# Designing a minibinder against the Brochothrix ribonucleotide reductase stimulatory protein

The binder covers a loop-rich surface of the ribonucleotide reductase stimulatory protein from Brochothrix, where aromatic side chains lie among asparagines, threonines and several charged residues. It is a 63-residue minibinder that meets this surface with two helices and their adjoining loops.

Target sequence: MLIVYMTLTGQTRRFVEKLPFECYELSTAFPTKQMTADFVVVAPTYDFEMTGIIDDFIDYQDNRRYFKGVAGSGNRNFAELYVFTARDLAKKYDVPIIAEFEFNGTEKDVDKFIKGVESIGNTSFTQ

Starting binder sequence: SRMSREELRQLLQRGLDALDENYPDTMDQIDKMDYSEEEKEEMKEAIDIKMKLIRAQIEKLNQ

Structure prediction before any mutation:
């Protein structure tokens, strides 16, 4: 399972660096790539235009078929905006939300994410 | 389905207002976390950047 993530301030990078998975950082410098393996997205919540790059990536060529889940990075003090981008992506693409976390994420957040990925991988792998 | 321009503007405004109200508490919470001083400063800066981006988006949607 590949972890595709976006970060502006490094918080999401600090989280994904704790994971035992290969990571791919999505940025304006490298906006599109055709994926050839299943991936999950770790999506921070910024303004709508800044996070629209994630939509463009998922919709690029055949990428949508490999998109299997999403995790949200955010801050609860934004109320409705907390992990809005991840929740919106999950609804739009009909994929599960496997984790929601603040800042760098806690050890509990990391454990929940790993279990979420394993659940997706086991479903896809055993079929 | 995508939100309308006005629905997006209202969502962003409610989120910005909530963070503005909670800003002192957010800074206090970060200071109390068991992270390095460098990490705490990054977290505070991340909040400020996020507010700046949201505010700019709201102003763009008001035009």
């Amino acid at each position: 399972m590949l972890i595709v993530y976006m970060t502006l301030t490094g918080q999401t990078r600090r989280f994904v660096e704790k994971l035992p998975f290969e990571c791919y950082e999505l940025s304006t410098a490298f906006p599109t790539k055709q994926m050839t393996a299943d991936f999950v997205v770790v999506a921070p919540t910024y303004d709508f235009e800044m996070t629209g790059i994630i939509d463009d990536f998922i919709d690029y060529q055949d990428n949508r078929r490999y998109f299997k889940g999403v995790a949200g990075s955010g801050n609860r003090n934004f109320a409705e905006l907390y992990v809005f981008t991840a929740r919106d992506l999950a609804k739009k693409y009909d994929v599960p939300i496997i984790a929601e976390f603040e800042f760098n994420g806690t050890e509990k957040d990391v454990d929940k994410f790993i279990k979420g990925v394993e659940s997706i991988g086991n479903t896809s792998f055993t079929q | 389905s995508r939100m309308s321009r006005e629905e997006l503007r209202q969502l962003l405004q409610r989120g910005l207002d909530a963070l503005d109200e909670n800003y002192p508490d957010t800074m206090d919470q970060i200071d109390k976390m068991d992270y390095s001083e460098e990490e705490k400063e990054e977290m505070k800066e991340a909040i400020d950047i996020k507010m700046k981006l949201i505010r700019a988006q709201i102003e763009k949607l008001n035009q």

All structures and all changes in binding described here are computed, and none has been checked by measurement. Each design is made from the parent sequence, meaning the best one so far, and is compared with it.

## Helix 2 beside target Y46 and F78

The first design changes K to Q at position 50, in helix 2. The lysine rests against target Y46 and F78 and hydrogen-bonds to target N75 and the T45 backbone. The mutation is predicted to be harmful. Glutamine keeps the aromatic contacts and the backbone bond but loses the bond to N75, while binder L8 and I49 slip away from target F48 and T9. Lysine's longer reach or charged tip probably suits this site better.

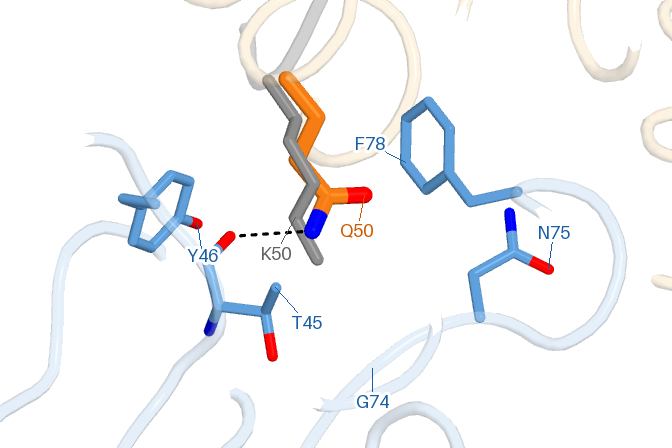
K to Q at binder position 50, with the old side chain in gray, the new one in orange, and target T45, Y46, N75 and F78 in blue. Dashes in these pictures mark polar contacts in a single prediction; the text counts only contacts that most of the models share.

One turn along the helix, a design changes I to Y at position 54, where isoleucine only grazes target Y46 and L81. By the model, this design is more likely to bind, and it becomes the parent sequence. Tyrosine lies against target Y46, F78 and L81 and hydrogen-bonds to the T45 backbone, and binder Q29 gains a bond to target N77. The ring appears to fill a space that isoleucine leaves open, with a polar partner available for its hydroxyl.

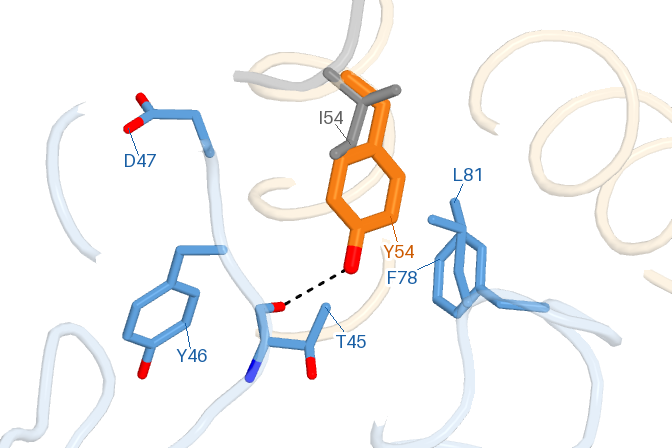
I to Y at binder position 54, among target T45, Y46, F78 and L81.

## The hydrophobic faces of the two helices

In helix 1, L to F at position 8 is paired with G to V at position 15. Binder L8 contacts target F48, and the glycine lies at the edge of contact with target N77, F78 and L81. The pair is computed to be strongly unfavorable, and the model finds no reliable bound arrangement. Both mutations add bulk, so crowding is plausible, but neither can be singled out.

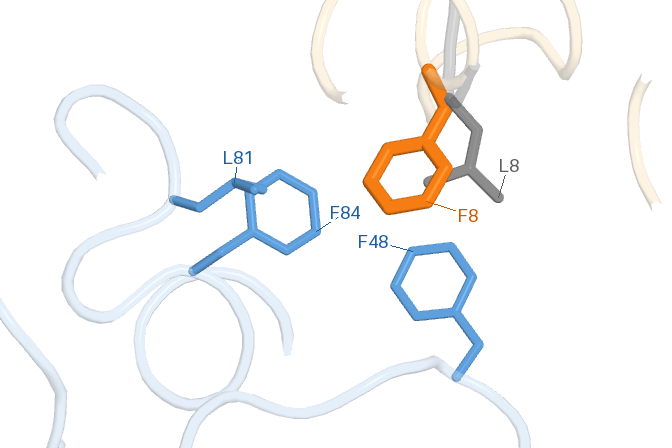
L to F at binder position 8, near target F48, L81 and F84.

Another design changes I to L at position 47, a helix 2 residue nestled against target N75, F78 and F103. The model rates it far less likely to bind. Leucine touches the same residues. Elsewhere, binder Q57 loses target F48, while new hydrogen bonds form to target N104 and G105. These contacts do not explain so large a drop, though isoleucine's branching may fit the site more closely.

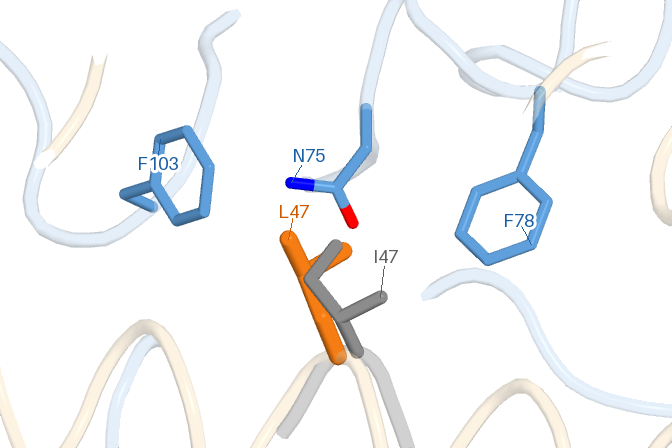
I to L at binder position 47, with target N75, F78 and F103.

Back in helix 1, L to W at position 11 comes with Q to T at position 29. The leucine sits against target E80, L81 and F84, and the glutamine hydrogen-bonds to target N77. Together the mutations are predicted to be very harmful, leaving no dependable model of the complex. Tryptophan may be too large for its site, threonine may be too short to reach N77, or both.

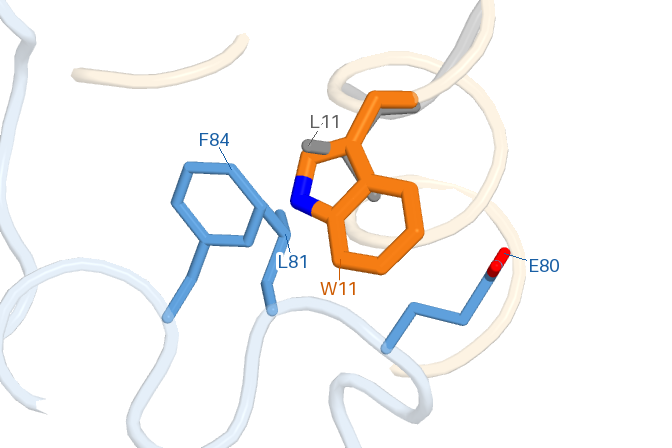
L to W at binder position 11, overlaid on the earlier design's pose beside target E80, L81 and F84.

The mutation L to R at position 53 replaces a helix 2 leucine that leans on target Y46. Binding becomes much less likely, by the model. Arginine keeps Y46, reaches target L8 and forms a salt bridge with target D47, so the contacts alone do not account for the result. One possibility is that partly burying a charge costs more than the salt bridge returns.

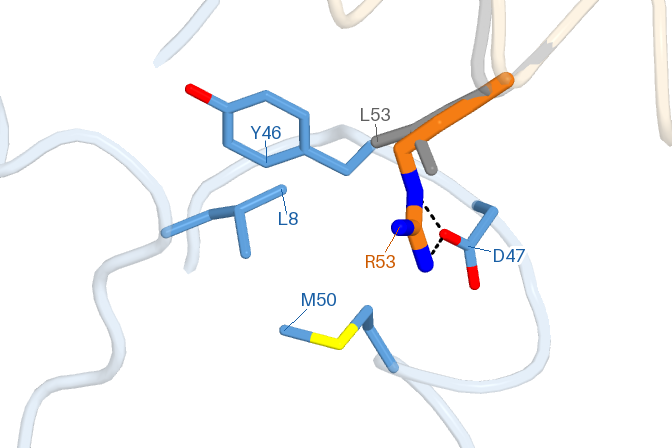
L to R at binder position 53, near target L8, Y46, D47 and M50.

The next design combines L to S at position 11 with E to D at position 42. Binder L11 covers target E80, L81 and F84, while E42, in helix 2, forms a salt bridge with target R14. The computed effect is highly unfavorable, and the binder cannot be placed with confidence. Serine offers little hydrophobic surface and aspartate has a shorter reach than glutamate, so either could contribute.

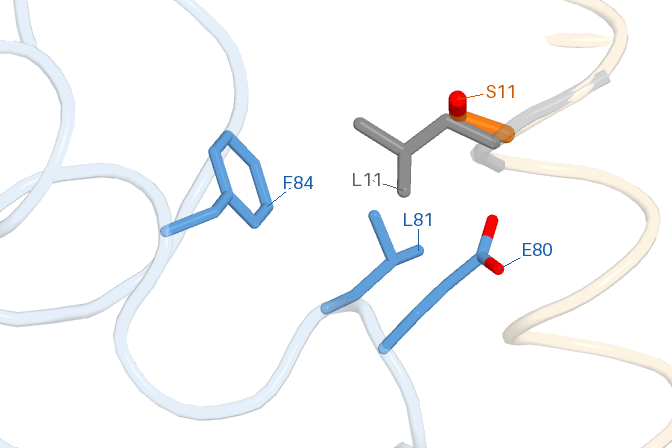
L to S at binder position 11, facing target E80, L81 and F84.

## Position 54 and the N-terminal loop

A single mutation changes Y to L at position 54, where tyrosine bonds to the target T45 backbone and contacts target Y46, F78 and L81. It is predicted to be harmful. Leucine retains only F78 and L81, and binder M3 and L53 lose their contacts with target F84 and Y46. As with the original isoleucine, an aliphatic side chain seems unable to match the ring and hydroxyl.

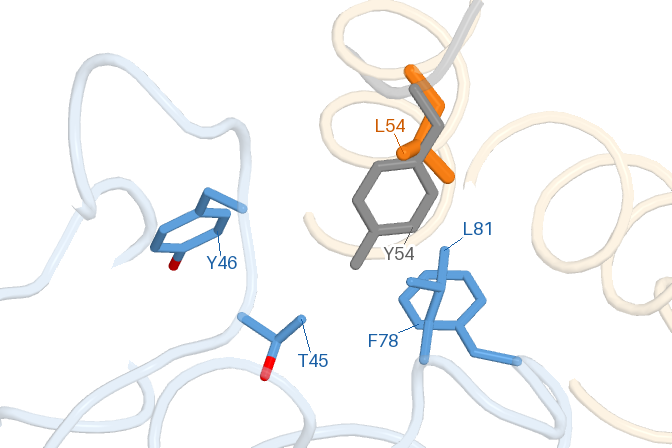
Y to L at binder position 54, with target T45, Y46, F78 and L81.

Y to L at position 54 then appears together with M to L at position 3, whose methionine reaches from the N-terminal loop to target F84. This design is less likely to bind than the parent sequence, by the model. Binder L3 hardly reaches F84, and L54 touches target Y46, F78 and L81 without bonding to T45. That bond is missing from both L54 designs, which suggests that it matters, although position 3 may contribute here.

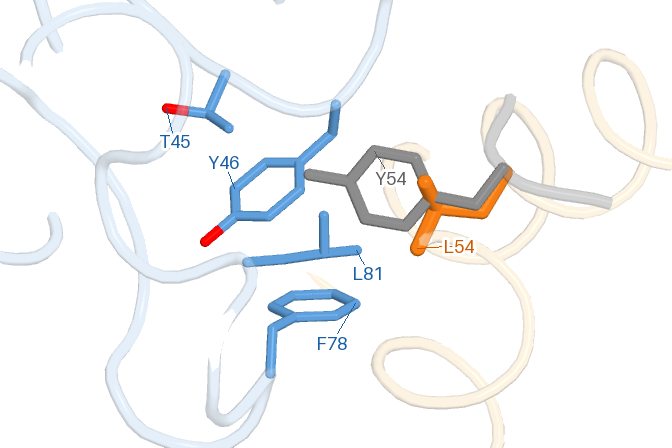
Y to L at binder position 54 in the double mutant, beside target T45, Y46, F78 and L81.

## Around the target loop bearing N75 and N77

R to N at position 2 is combined with L to W at position 19. In this parent sequence, R2 has no lasting contact with the target, whereas L19 in helix 1 touches target N77 and F78 and makes a backbone-to-backbone hydrogen bond with N77. The combination is computed to be very unfavorable. Tryptophan still touches both residues, but the backbone bond disappears, as do the bond from binder Q29 to N77 and the contact of binder I47 with target N75. The large ring may push the helix off this loop, though its effect is not isolated.

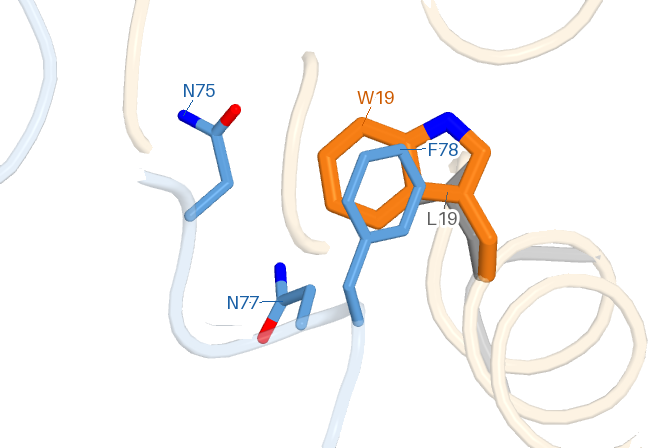
L to W at binder position 19, next to target N75, N77 and F78.

With K to E at position 50, a design reverses the charge of the residue that lies on target Y46 and F78 and bonds to target N75. The prediction is that this is severely harmful, and no trustworthy complex emerges. A carboxylate cannot donate hydrogen bonds and is poorly suited to the faces of aromatic rings. Together with the glutamine result, this points to a preference for a long, positively charged donor.

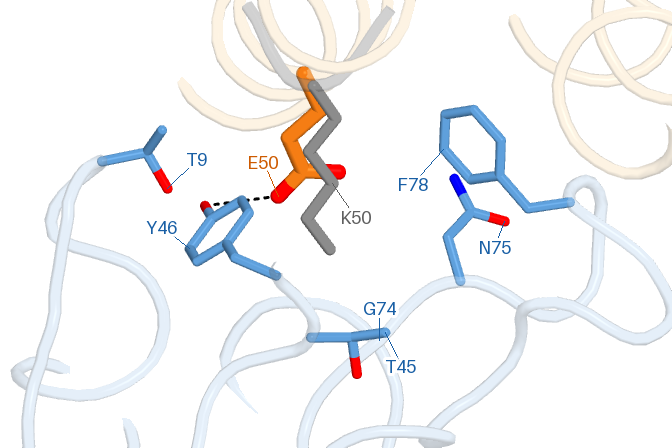
K to E at binder position 50, surrounded by target T45, Y46, N75 and F78.

Another pair is L to G at position 19 and A to V at position 46. The leucine contacts target N77 and F78, and the alanine, in helix 2, touches target T9. The pair is predicted to be helpful, and both mutations join Y54 in the parent sequence. Glycine keeps the backbone bond to N77, binder A18 now meets F78, and binder N22 bonds to the N77 backbone, although binder T26 and Q29 lose their bonds to N77. Valine holds T9 and adds target F103. The gain could come from helix 1 settling against the loop, from valine's extra packing, or from both.

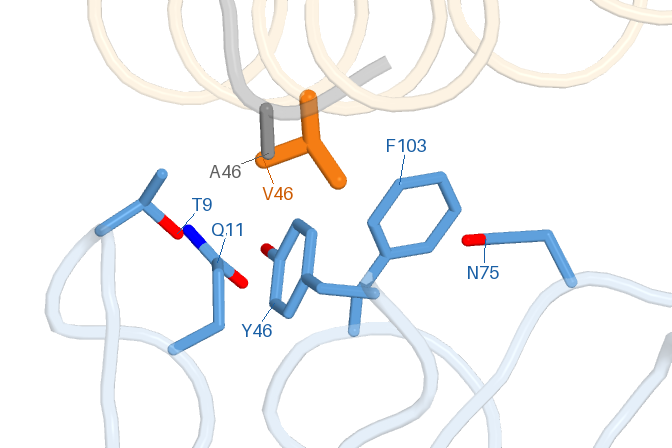
A to V at binder position 46, near target T9, Y46, N75 and F103.

## Helix 2 from target F103 to D47

Early in helix 2, M to F at position 43 replaces a methionine resting on target F103. The mutation is predicted to be harmless but brings no clear gain, so the parent sequence keeps methionine. Phenylalanine maintains the F103 contact and adds target Q11. The site apparently accepts either large hydrophobic side chain.

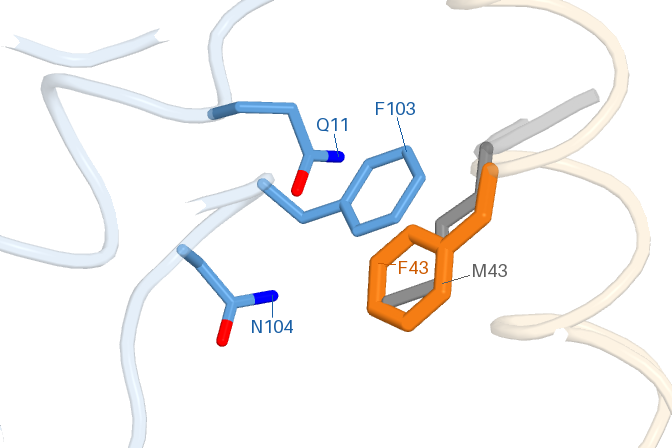
M to F at binder position 43, with target Q11, F103 and N104.

Farther along, M to H at position 51 accompanies L to I at position 53. The old residues contact target F78 and Y46, respectively. This design is computed to be favorable, and both mutations are carried forward. Histidine stays on F78, isoleucine touches target D47 as well as Y46, and binder R2 gains contact with target D88. Isoleucine may help by extending the packing without the charge that arginine brings to position 53, but its share cannot be separated from that of histidine.

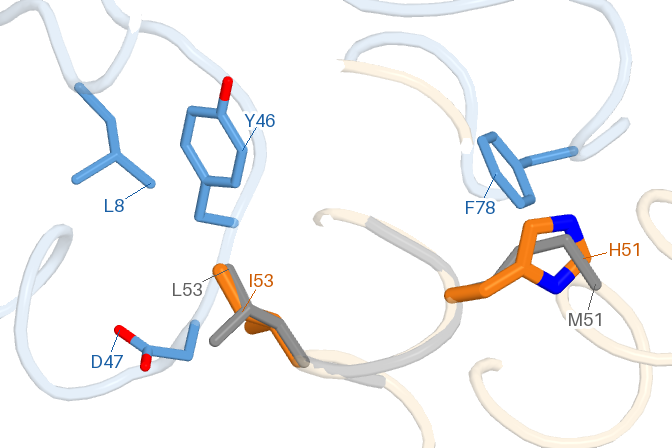
M to H at binder position 51 and L to I at position 53, with target L8, Y46, D47 and F78.

## Helix 1 and the N-terminal loop

The mutation D to N at position 17 removes a charge from a helix 1 residue that makes no consistent contact with the target. By the model, binding is about as likely as before, and the parent sequence is unchanged. Asparagine also stays clear of the target, which probably explains the neutral result. A salt bridge appears between binder K60 and target E49 without evident benefit.

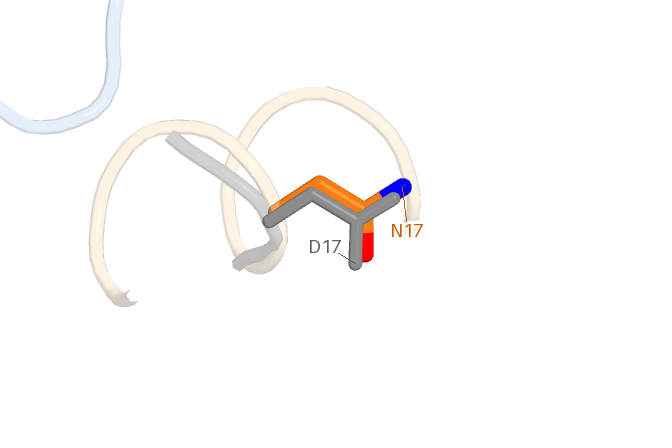
D to N at binder position 17, with no target residue near enough to be drawn.

R to H at position 2 is paired with G to Y at position 15. The arginine now forms salt bridges with target D55 and D88 and lies against the like-charged target K92, while the glycine skims target N77, F78 and L81. The design is predicted to be much less likely to bind, and it has no convincing docked structure. Both designs that enlarge G15 fare this way, suggesting little room there. Each carries a second mutation, however, and losing the arginine's salt bridges could also matter.

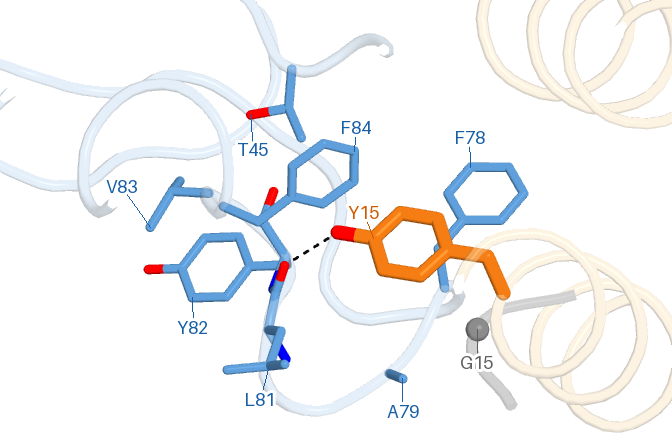
G to Y at binder position 15, near target F78, A79, L81 and F84.

## The whole interface

The best design carries L to G at position 19, A to V at position 46, M to H at position 51, L to I at position 53 and I to Y at position 54. By the model, it is far more likely to bind than the starting sequence, and its interface is predicted with confidence.

Final binder sequence: SRMSREELRQLLQRGLDAGDENYPDTMDQIDKMDYSEEEKEEMKEVIDIKHKIYRAQIEKLNQ

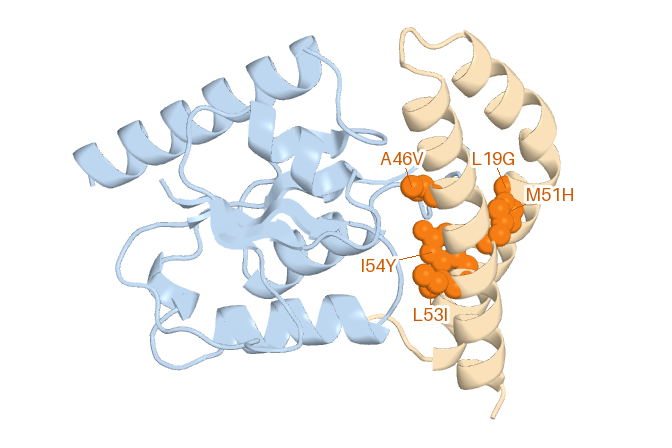
The final complex, with the target in pale blue, the binder in pale orange and the side chains that differ from the start as orange spheres.

The predictions favor a binder whose helix 2 fits closely over target Y46, F78 and F103. They prefer tyrosine at position 54, which combines packing with a bond to the target backbone, lysine at 50 for the aromatic rings and target N75, and isoleucine over leucine at 47. Position 53 does best with an uncharged, branched side chain, and 43 accepts methionine or phenylalanine. Valine at 46 is favored together with glycine at 19, and histidine at 51 together with isoleucine at 53.

On helix 1, where the evidence comes from paired mutations, the predictions favor leucines at 8 and 11 against target F48, L81 and F84, and glycines at 15 and 19 beside the target N77 loop, with the backbone bond to N77 intact. Modelled salt bridges from binder R2, R14 and E42 border this core, though none is tested alone. The changes to avoid, by the model, are added bulk on this face of helix 1, a small polar residue at 11, loss of the positive charge at 50, arginine at 53 and an aliphatic side chain at 54.